Client: What chemical problem does this site pose for a nanobody?

Consultant: The target is the phosphorylation site of the PTS HPr component from Ruminococcus. Its mostly helical surface sets greasy side chains beside both positive and negative charges, so a binder must cover the former without stranding the latter. Every structure and change in binding discussed here comes from computation, not measurement.

Client: The target sequence is: MFSVPVSIKDKKEMIDMFETLAHFPDTVMMLRNGDNTVDAHSLMGFFTIDEKMPIELLLESEPDDNLKQAISKFAFVNA

The starting nanobody is: EVQLVESGGGLVQAGGSLRLSCVASGIIDDLEFMAWYRQPPGNERDWVATILRRHTAYADSVKGRFTVSRDNAKNTLYLQMNSLEPEDTATYYCWDYLDEIWGQGTLVTVSS

A model of the two together, with the target as the first chain:
């Protein structure tokens, strides 16, 4: 299990993140949001995410280069 | 003011069809992510269908019978309901994710 913190600021960025992850339909991905864990490809699951709480992207293994590049704007943000 | 207004509800016999509309009035933000919910009499509001851009999802109880769609030019969300059952009786609400706005609801009654 590989966990990547997600950094988004508002609901607009949530929408963009969902669309980005939707380009990888064969990759098993979960979103953990507090005690709530949902399938990252589930639109209904996405509805339950509270963007004001920490979000983690859970992967079965370390992401390949294509996935890393796609998520870099949401999951790798300089502090 | 920005509002969502549902319409198209009514009384229909089991096996019948209805098309609900949800029209956004005023100038609102992007309507890319919207949903339909329903509240059966005396029960809580249940999720029915969601649309995000071209992606759609449905509750198991309505899959194959209901279709959500959107006309961006008219700022209108639709719910086509076919093969209606008495269990579909509820007040149907549309909801916009980005603005967190609910409509006022439209009542659908399905008689057996």
């Amino acid at each position: 299990m590989f966990s990547v913190p997600v950094s988004i600021k508002d609901k607009k960025e949530m929408i963009d993140m969902f669309e980005t992850l939707a380009h990888f339909p064969d990759t098993v991905m979960m979103l953990r949001n507090g005690d709530n864990t949902v399938d990252a490809h589930s639109l209904m699951g996405f509805f339950t995410i509270d963007e004001k709480m920490p979000i983690e992207l859970l992967l079965e293994s370390e992401p390949d280069d294509n996935l890393k590049q796609a998520i870099s704007k949401f999951a790798f943000v300089n502090a | 003011e920005v509002q969502l207004v549902e319409s198209g509800g009514g009384l229909v016999q089991a096996g019948g069809s209805l098309r609900l509309s949800c029209v956004a009035s005023g100038i609102i933000d992007d309507l890319e992510f919207m949903a339909w919910y329903r509240q059966p009499p005396g029960n809580e509001r249940d999720w029915v269908a969601t649309i995000l851009r071209r992606h759609t999802a449905y509750a198991d109880s309505v899959k194959g019978r209901f279709t959500v769609s959107r006309d961006n030019a008219k700022n209108t969300l639709y719910l086509q309901m076919n093969s209606l059952e008495p269990e579909d009786t509820a007040t149907y609400y549309c909801w916009d994710y980005l603005d967190e706005i609910w409509g006022q609801g439209t009542l659908v009654t399905v008689s057996s």

How do they meet?

Consultant: Numbering runs sequentially along each chain, without an antibody scheme. The binder's Phe33, Ala35, Tyr37, Thr50, Trp95 and Tyr97 surround target Phe47, while its Leu52 lies against target Ile15, Phe18 and Leu43. Binder Arg53 pairs with target Asp16, and binder Glu100 with target Lys11. All mutations are in the binder, and each mutant is compared with the reference, the best design so far.

Client: What do Thr50Ala and His55Tyr do in CDR2?

Consultant: This mutant is expected to be a stronger binder and becomes the reference. Ala50 keeps threonine's contacts with target Leu43 and Phe47. Tyr55 gives up histidine's hydrogen bond to target Glu19 but rests against Phe18, Glu19 and Ala22, while binder Arg54 gains a salt bridge to Glu19. Broader coverage by the ring may help, though neither mutation is tested alone.

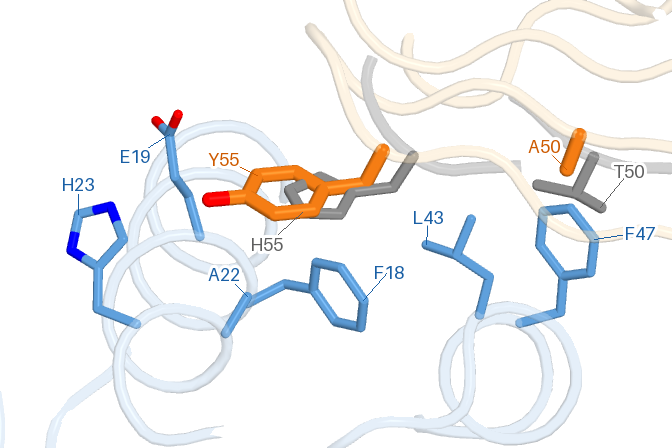
His55Tyr and Thr50Ala near target Phe18, Glu19, Ala22, Leu43 and Phe47, with old side chains gray, new ones orange and target residues blue. These views use one predicted model apiece and draw its polar contacts as dashes; only those that persist from model to model count as bonds in the text.

Client: What about Glu32Trp in CDR1?

Consultant: The modelled interaction gets weaker, so Glu32 stays. The glutamate only grazes target Ile15, and tryptophan finds no lasting partner. Target Phe47 gains contact with binder Tyr97 but loses it with binder Trp47. The bulky ring may disturb its neighbors while adding nothing itself.

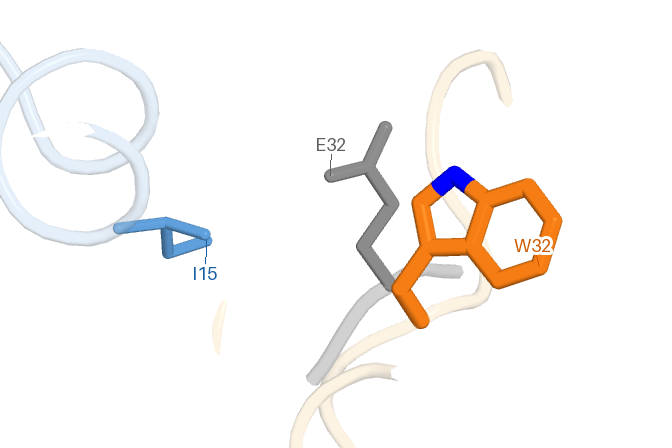
Glu32Trp beside target Ile15.

Client: And Arg53Thr in CDR2?

Consultant: It is computed to be unfavorable and is dropped. Arg53 leans on target Ile15 and forms salt bridges with Asp16 and Glu19. The mutant cannot be placed reliably, so its contacts are unknown, but a short, neutral threonine presumably cannot serve those acids as a long, positive arginine does.

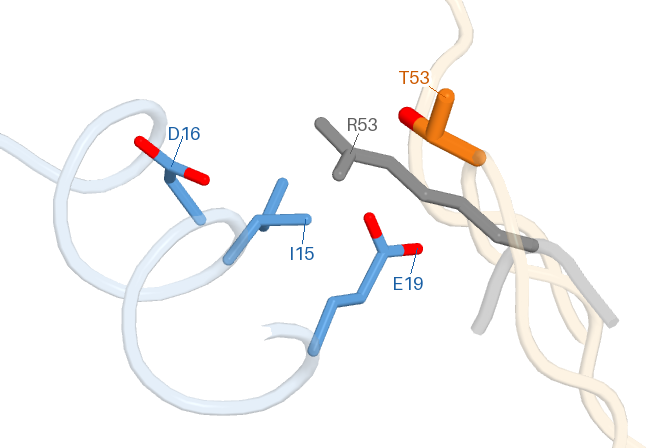
Arg53Thr with target Ile15, Asp16 and Glu19.

Client: Suppose Leu52Lys, Thr56Ile and Glu100Gln come together?

Consultant: That mutant is expected to be a far weaker binder and is set aside. Its binding geometry is uncertain. Lysine puts a charge where leucine meets the target's nonpolar Ile15, Phe18 and Leu43, and glutamine cannot keep the salt bridge from CDR3 to target Lys11. Either could be costly, while Thr56 only brushes target Leu43 to begin with.

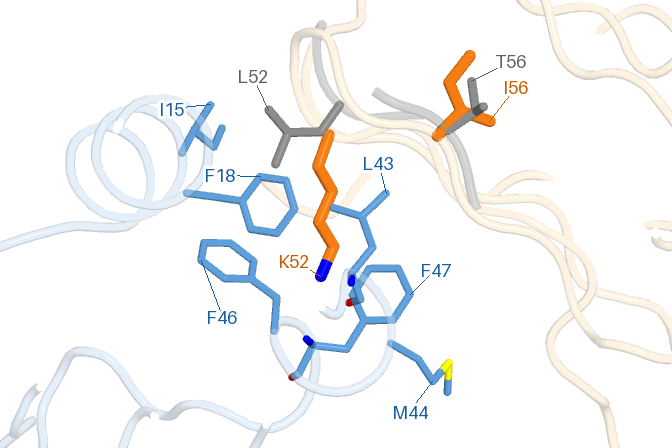
Leu52Lys and Thr56Ile laid onto the reference pose, near target Ile15, Phe18 and Leu43.

Client: How do Arg53Phe and Tyr97Ile fare?

Consultant: The modelled interaction gets much weaker, and the reference stands. No dependable arrangement emerges. Phenylalanine removes the charge facing target Asp16 and Glu19, while isoleucine replaces a CDR3 ring lying against target Lys11 and Ile15. Losing arginine fits the Arg53Thr result, but isoleucine's share is unknown.

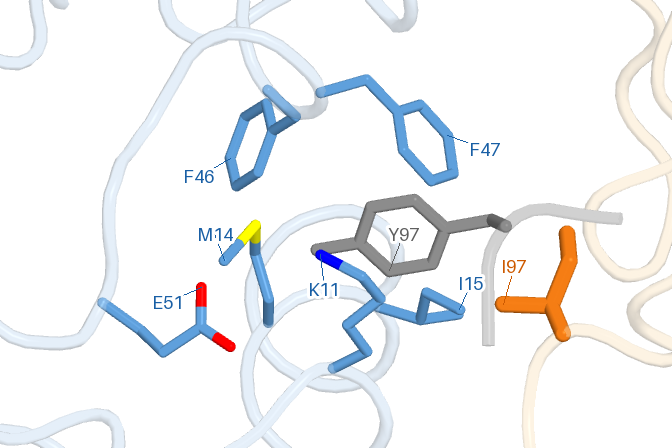
Tyr97Ile with target Lys11, Met14, Ile15 and Phe47.

Client: What happens with Leu52Phe and Tyr97Ala?

Consultant: The pair is computed to be strongly unfavorable and is discarded. The prediction settles on no clear complex. Phenylalanine may fit poorly in leucine's space among target Ile15, Phe18 and Leu43, and alanine offers target Lys11 very little, but the effects cannot be separated.

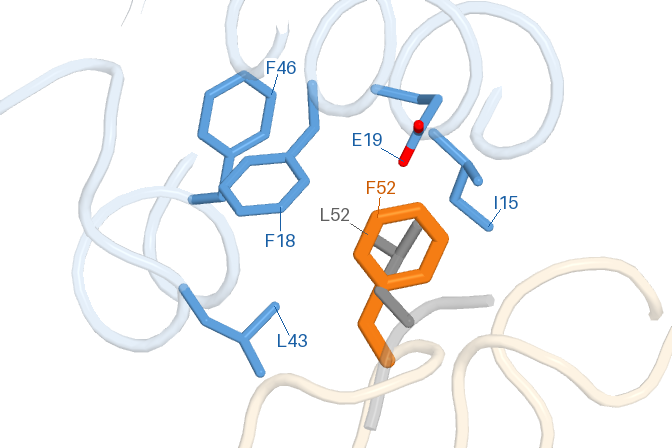
Leu52Phe among target Ile15, Phe18 and Leu43.

Client: In CDR1, what about Asp29Trp with Asp30Glu?

Consultant: Predicted binding is about the same, so neither is kept. Position 29 stays out of regular contact with either side chain. Asp30 just reaches target Lys12, and the longer Glu30 forms a salt bridge with it. Competition from water may make such a peripheral pair worth little.

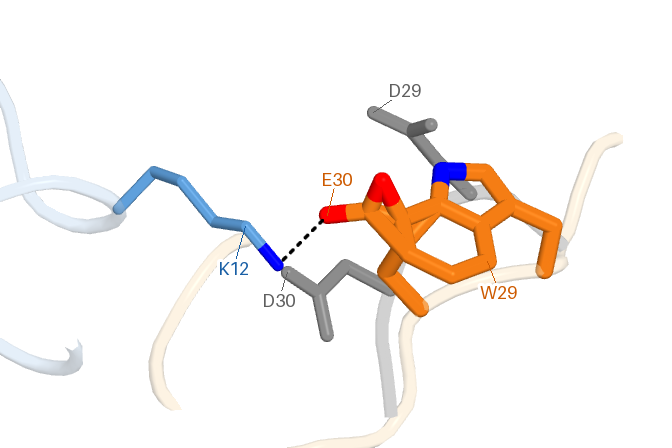
Asp30Glu and Asp29Trp near target Lys12.

Client: And Asp29Ser alone?

Consultant: It is computed to be roughly neutral, and the reference is retained. Like aspartate, serine has no consistent target partner. Binder Ala35 loses contact with target Phe47, without an evident cost.

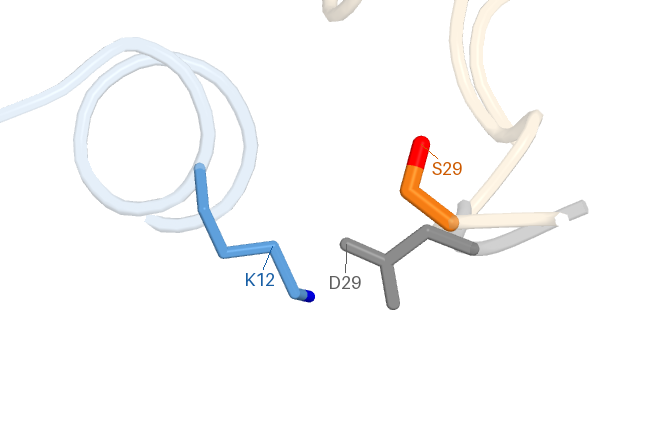
Asp29Ser with target Lys12.

Client: What of Ala50Thr, Arg53Gly and Arg54Lys?

Consultant: This mutant is expected to be a weaker binder and is not adopted. Thr50 touches target Leu43 but no longer Phe47, which binder Tyr37 picks up. Neither Gly53 nor Lys54 holds the target, so their predecessors' salt bridges to Asp16 and Glu19 disappear. Binder Tyr55 also leaves Glu19, and binder Glu32 now lies near that like charge. Leaving these acids unpaired is a plausible cause.

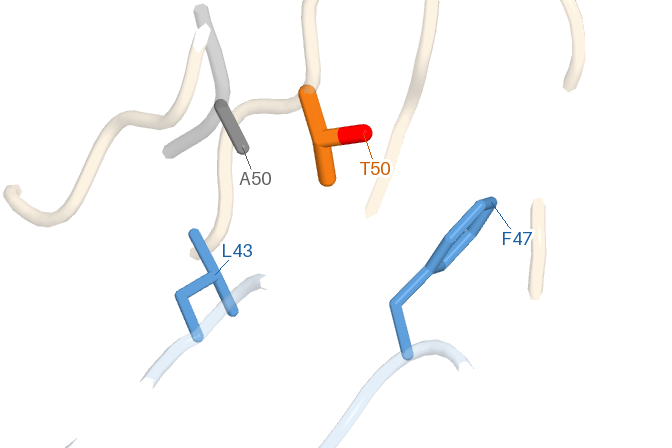
Ala50Thr beside target Leu43 and Phe47.

Client: How about Arg54Leu with Leu98Trp?

Consultant: Together they are computed to be highly unfavorable, and both are dropped. The mutant's position on the target is unresolved. Leucine cannot form Arg54's salt bridge to target Glu19, and tryptophan may crowd target Lys11 and Lys12, where Leu98 of CDR3 rests. Neither effect is isolated.

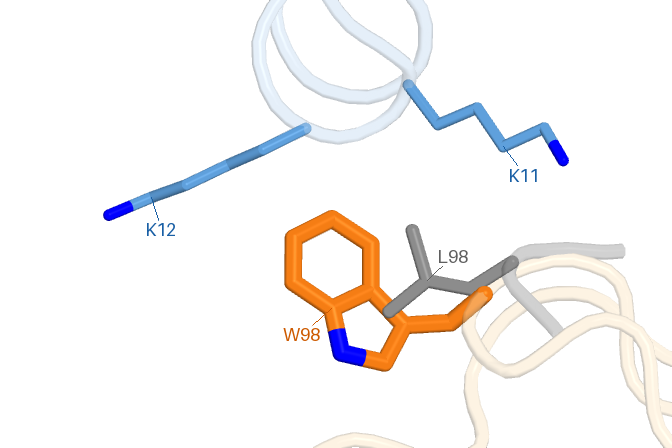
Leu98Trp beside target Lys11 and Lys12.

Client: What does Asp29Thr do?

Consultant: The modelled interaction is essentially unchanged, so Asp29 remains. Threonine also stays clear of the target, although binder Phe33 loses contact with target Phe46. Position 29 seems indifferent to the side chains tried.

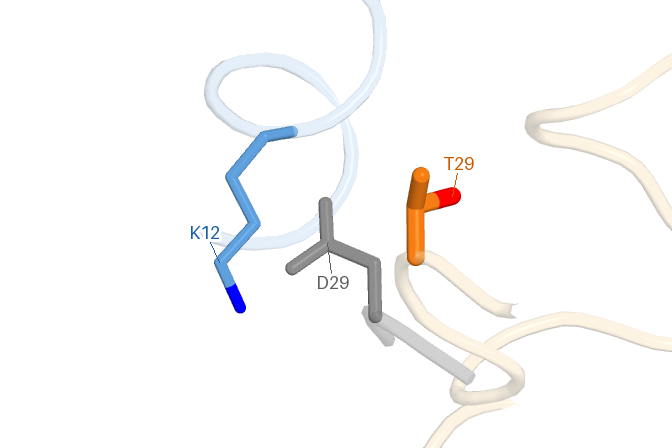
Asp29Thr with target Lys12.

Client: And Ile28Thr, Phe33Met and Arg54Lys together?

Consultant: The modelled interaction gets stronger, making this the new reference. Position 28 is out of contact before and after. Met33 in CDR1 keeps target Ile15, Phe46 and Phe47 but releases Leu43, and Lys54 gives up the salt bridge to target Glu19. Target Phe47 gains binder Tyr97 and loses binder Trp47. Flexible methionine might fit better than a rigid ring, but the contacts do not clearly explain the gain. The bridge from position 54 appears dispensable here, with Arg53 still present.

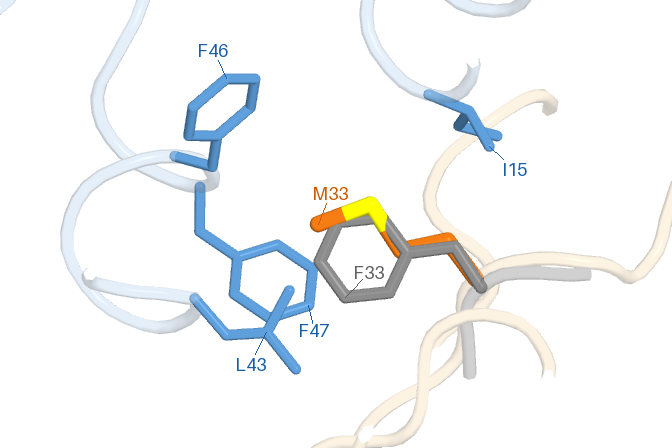
Phe33Met among target Ile15, Leu43, Phe46 and Phe47.

Client: What about Tyr97Glu in CDR3?

Consultant: This mutant is expected to be a much stronger binder and takes over as the reference. Tyrosine lies against target Lys11, Ile15 and Phe47. Glutamate lets go of Ile15, keeps Phe47 and makes a salt bridge with Lys11. Binder Met33 also reaches target Met14, though binder Glu100 now sits close to the like charge of target Glu51. The likely benefit is pairing with the lysine while retaining some nonpolar contact, and neither isoleucine nor alanine could supply that charge.

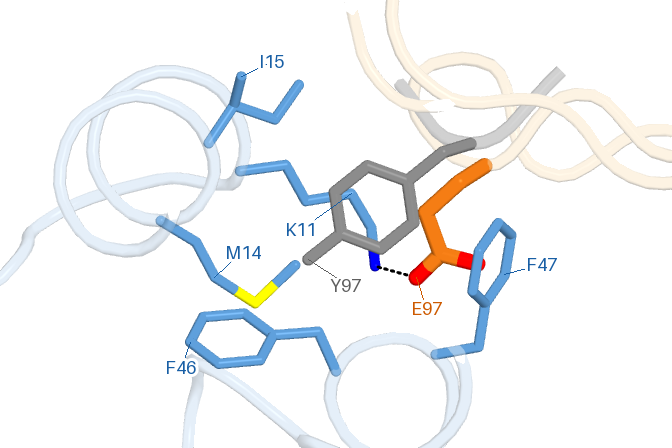
Tyr97Glu with target Lys11, Met14, Ile15 and Phe47.

Client: How do Glu32Gly, Ala35Thr and Leu52Ile fare?

Consultant: The combination is computed to be very unfavorable and is not kept. Gly32 skims target Ile15, as glutamate does. Ile52 retains leucine's partners and adds target Phe47, but Thr35 in CDR1 hardly meets Phe47, which alanine contacts well. Binder Trp95 loses Phe47 too, and binder Ala50 loses target Leu43. The branched side chains may unsettle the hydrophobic center, though no single mutation can be blamed.

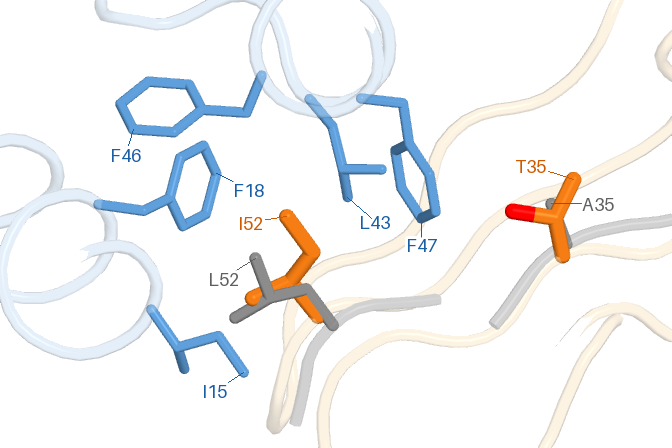
Leu52Ile and Ala35Thr near target Ile15, Phe18, Leu43 and Phe47.

Client: What about Leu52Gln with Thr56Ser?

Consultant: A far weaker binder is expected, so the reference holds. No trustworthy model of the complex results. Glutamine would bring a polar amide to target Ile15, Phe18 and Leu43, which seems more disruptive than trimming a threonine on the fringe of Leu43.

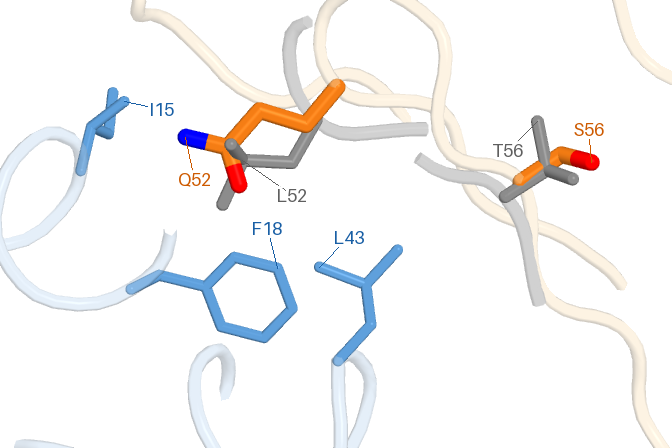
Leu52Gln and Thr56Ser laid onto the reference pose, beside target Ile15, Phe18 and Leu43.

Client: And Met33Leu, Ala57Met and Glu100Tyr?

Consultant: The modelled interaction gets far weaker, and none is carried forward. Where this mutant sits is unclear. Leucine may not match methionine's fit against target Met14, Ile15, Phe46 and Phe47, and Met57 adds bulk where CDR2 meets target Leu43. Tyr100 removes a negative charge near target Glu51, but also a salt bridge to Lys11. Any of these could contribute.

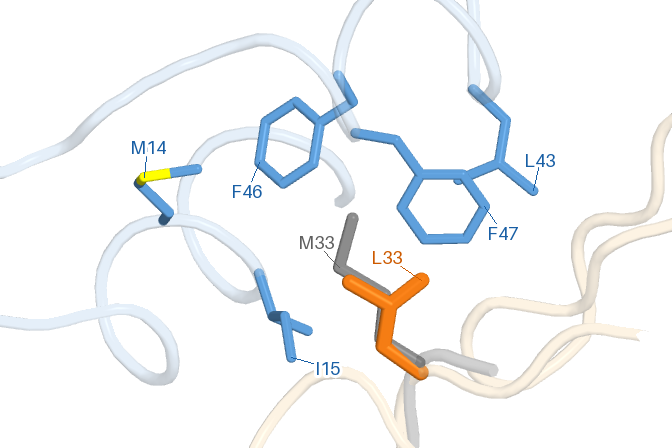
Met33Leu among target Met14, Ile15, Leu43, Phe46 and Phe47.

Client: What does Ala35Leu do?

Consultant: It is computed to be strongly unfavorable, so Ala35 stays. Leucine still touches target Phe47, and binder Leu52 gains target Phe46. However, the binder's Met33, Ala50 and Trp95 lose the target's Met14, Leu43 and Phe47, respectively. The extra bulk probably props the surfaces apart, consistent with the Thr35 mutant.

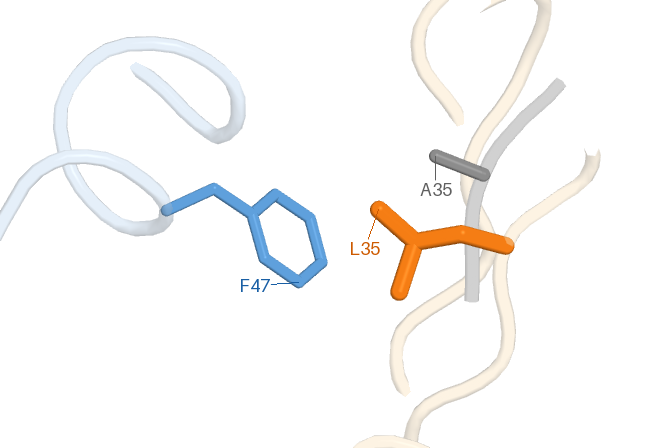
Ala35Leu against target Phe47.

Client: Which design comes out best overall?

Consultant: The one carrying Ile28Thr, Phe33Met, Thr50Ala, Arg54Lys, His55Tyr and Tyr97Glu. It is expected to be a much stronger binder than the start, and its interface is predicted with confidence.

Its sequence is: EVQLVESGGGLVQAGGSLRLSCVASGITDDLEMMAWYRQPPGNERDWVAAILRKYTAYADSVKGRFTVSRDNAKNTLYLQMNSLEPEDTATYYCWDELDEIWGQGTLVTVSS

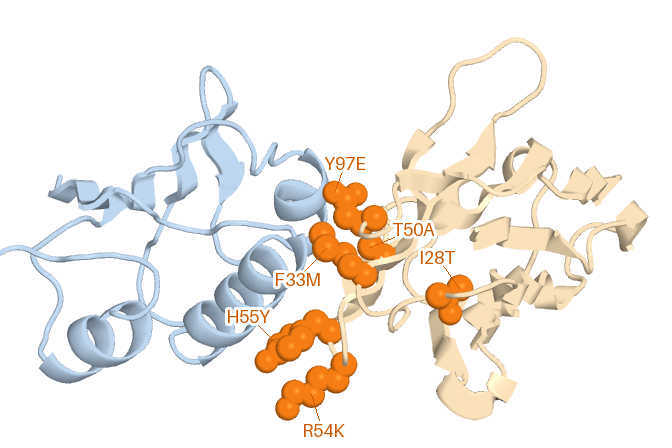
The whole final complex, with the target pale blue, the binder pale orange and side chains that differ from the start as orange spheres.

Client: So what does this target want from a binder?

Consultant: The predictions favor a snug hydrophobic center flanked by complementary charges. The binder's Met33, Ala35, Ala50 and Trp95 enclose target Phe47, and its Tyr37 and Trp47 cover target Met44. Binder Leu52 fits against target Ile15, Phe18 and Leu43, with an aromatic ring at binder position 55 along target Phe18, Glu19 and Ala22.

For the charges, they favor arginine at binder position 53, facing target Asp16 and Glu19, and glutamate at 97, facing target Lys11 alongside binder Glu100. Those two choices and a small side chain at 35 have the clearest support, from single mutations.

They argue against bulk at 35, tryptophan at 32 and losing the positive charge at 53. Every mutant replacing Leu52 or Glu100 is also predicted to bind far more weakly, though each carries other mutations. Changing position 29 or adding a peripheral salt bridge from 30 brings no computed gain.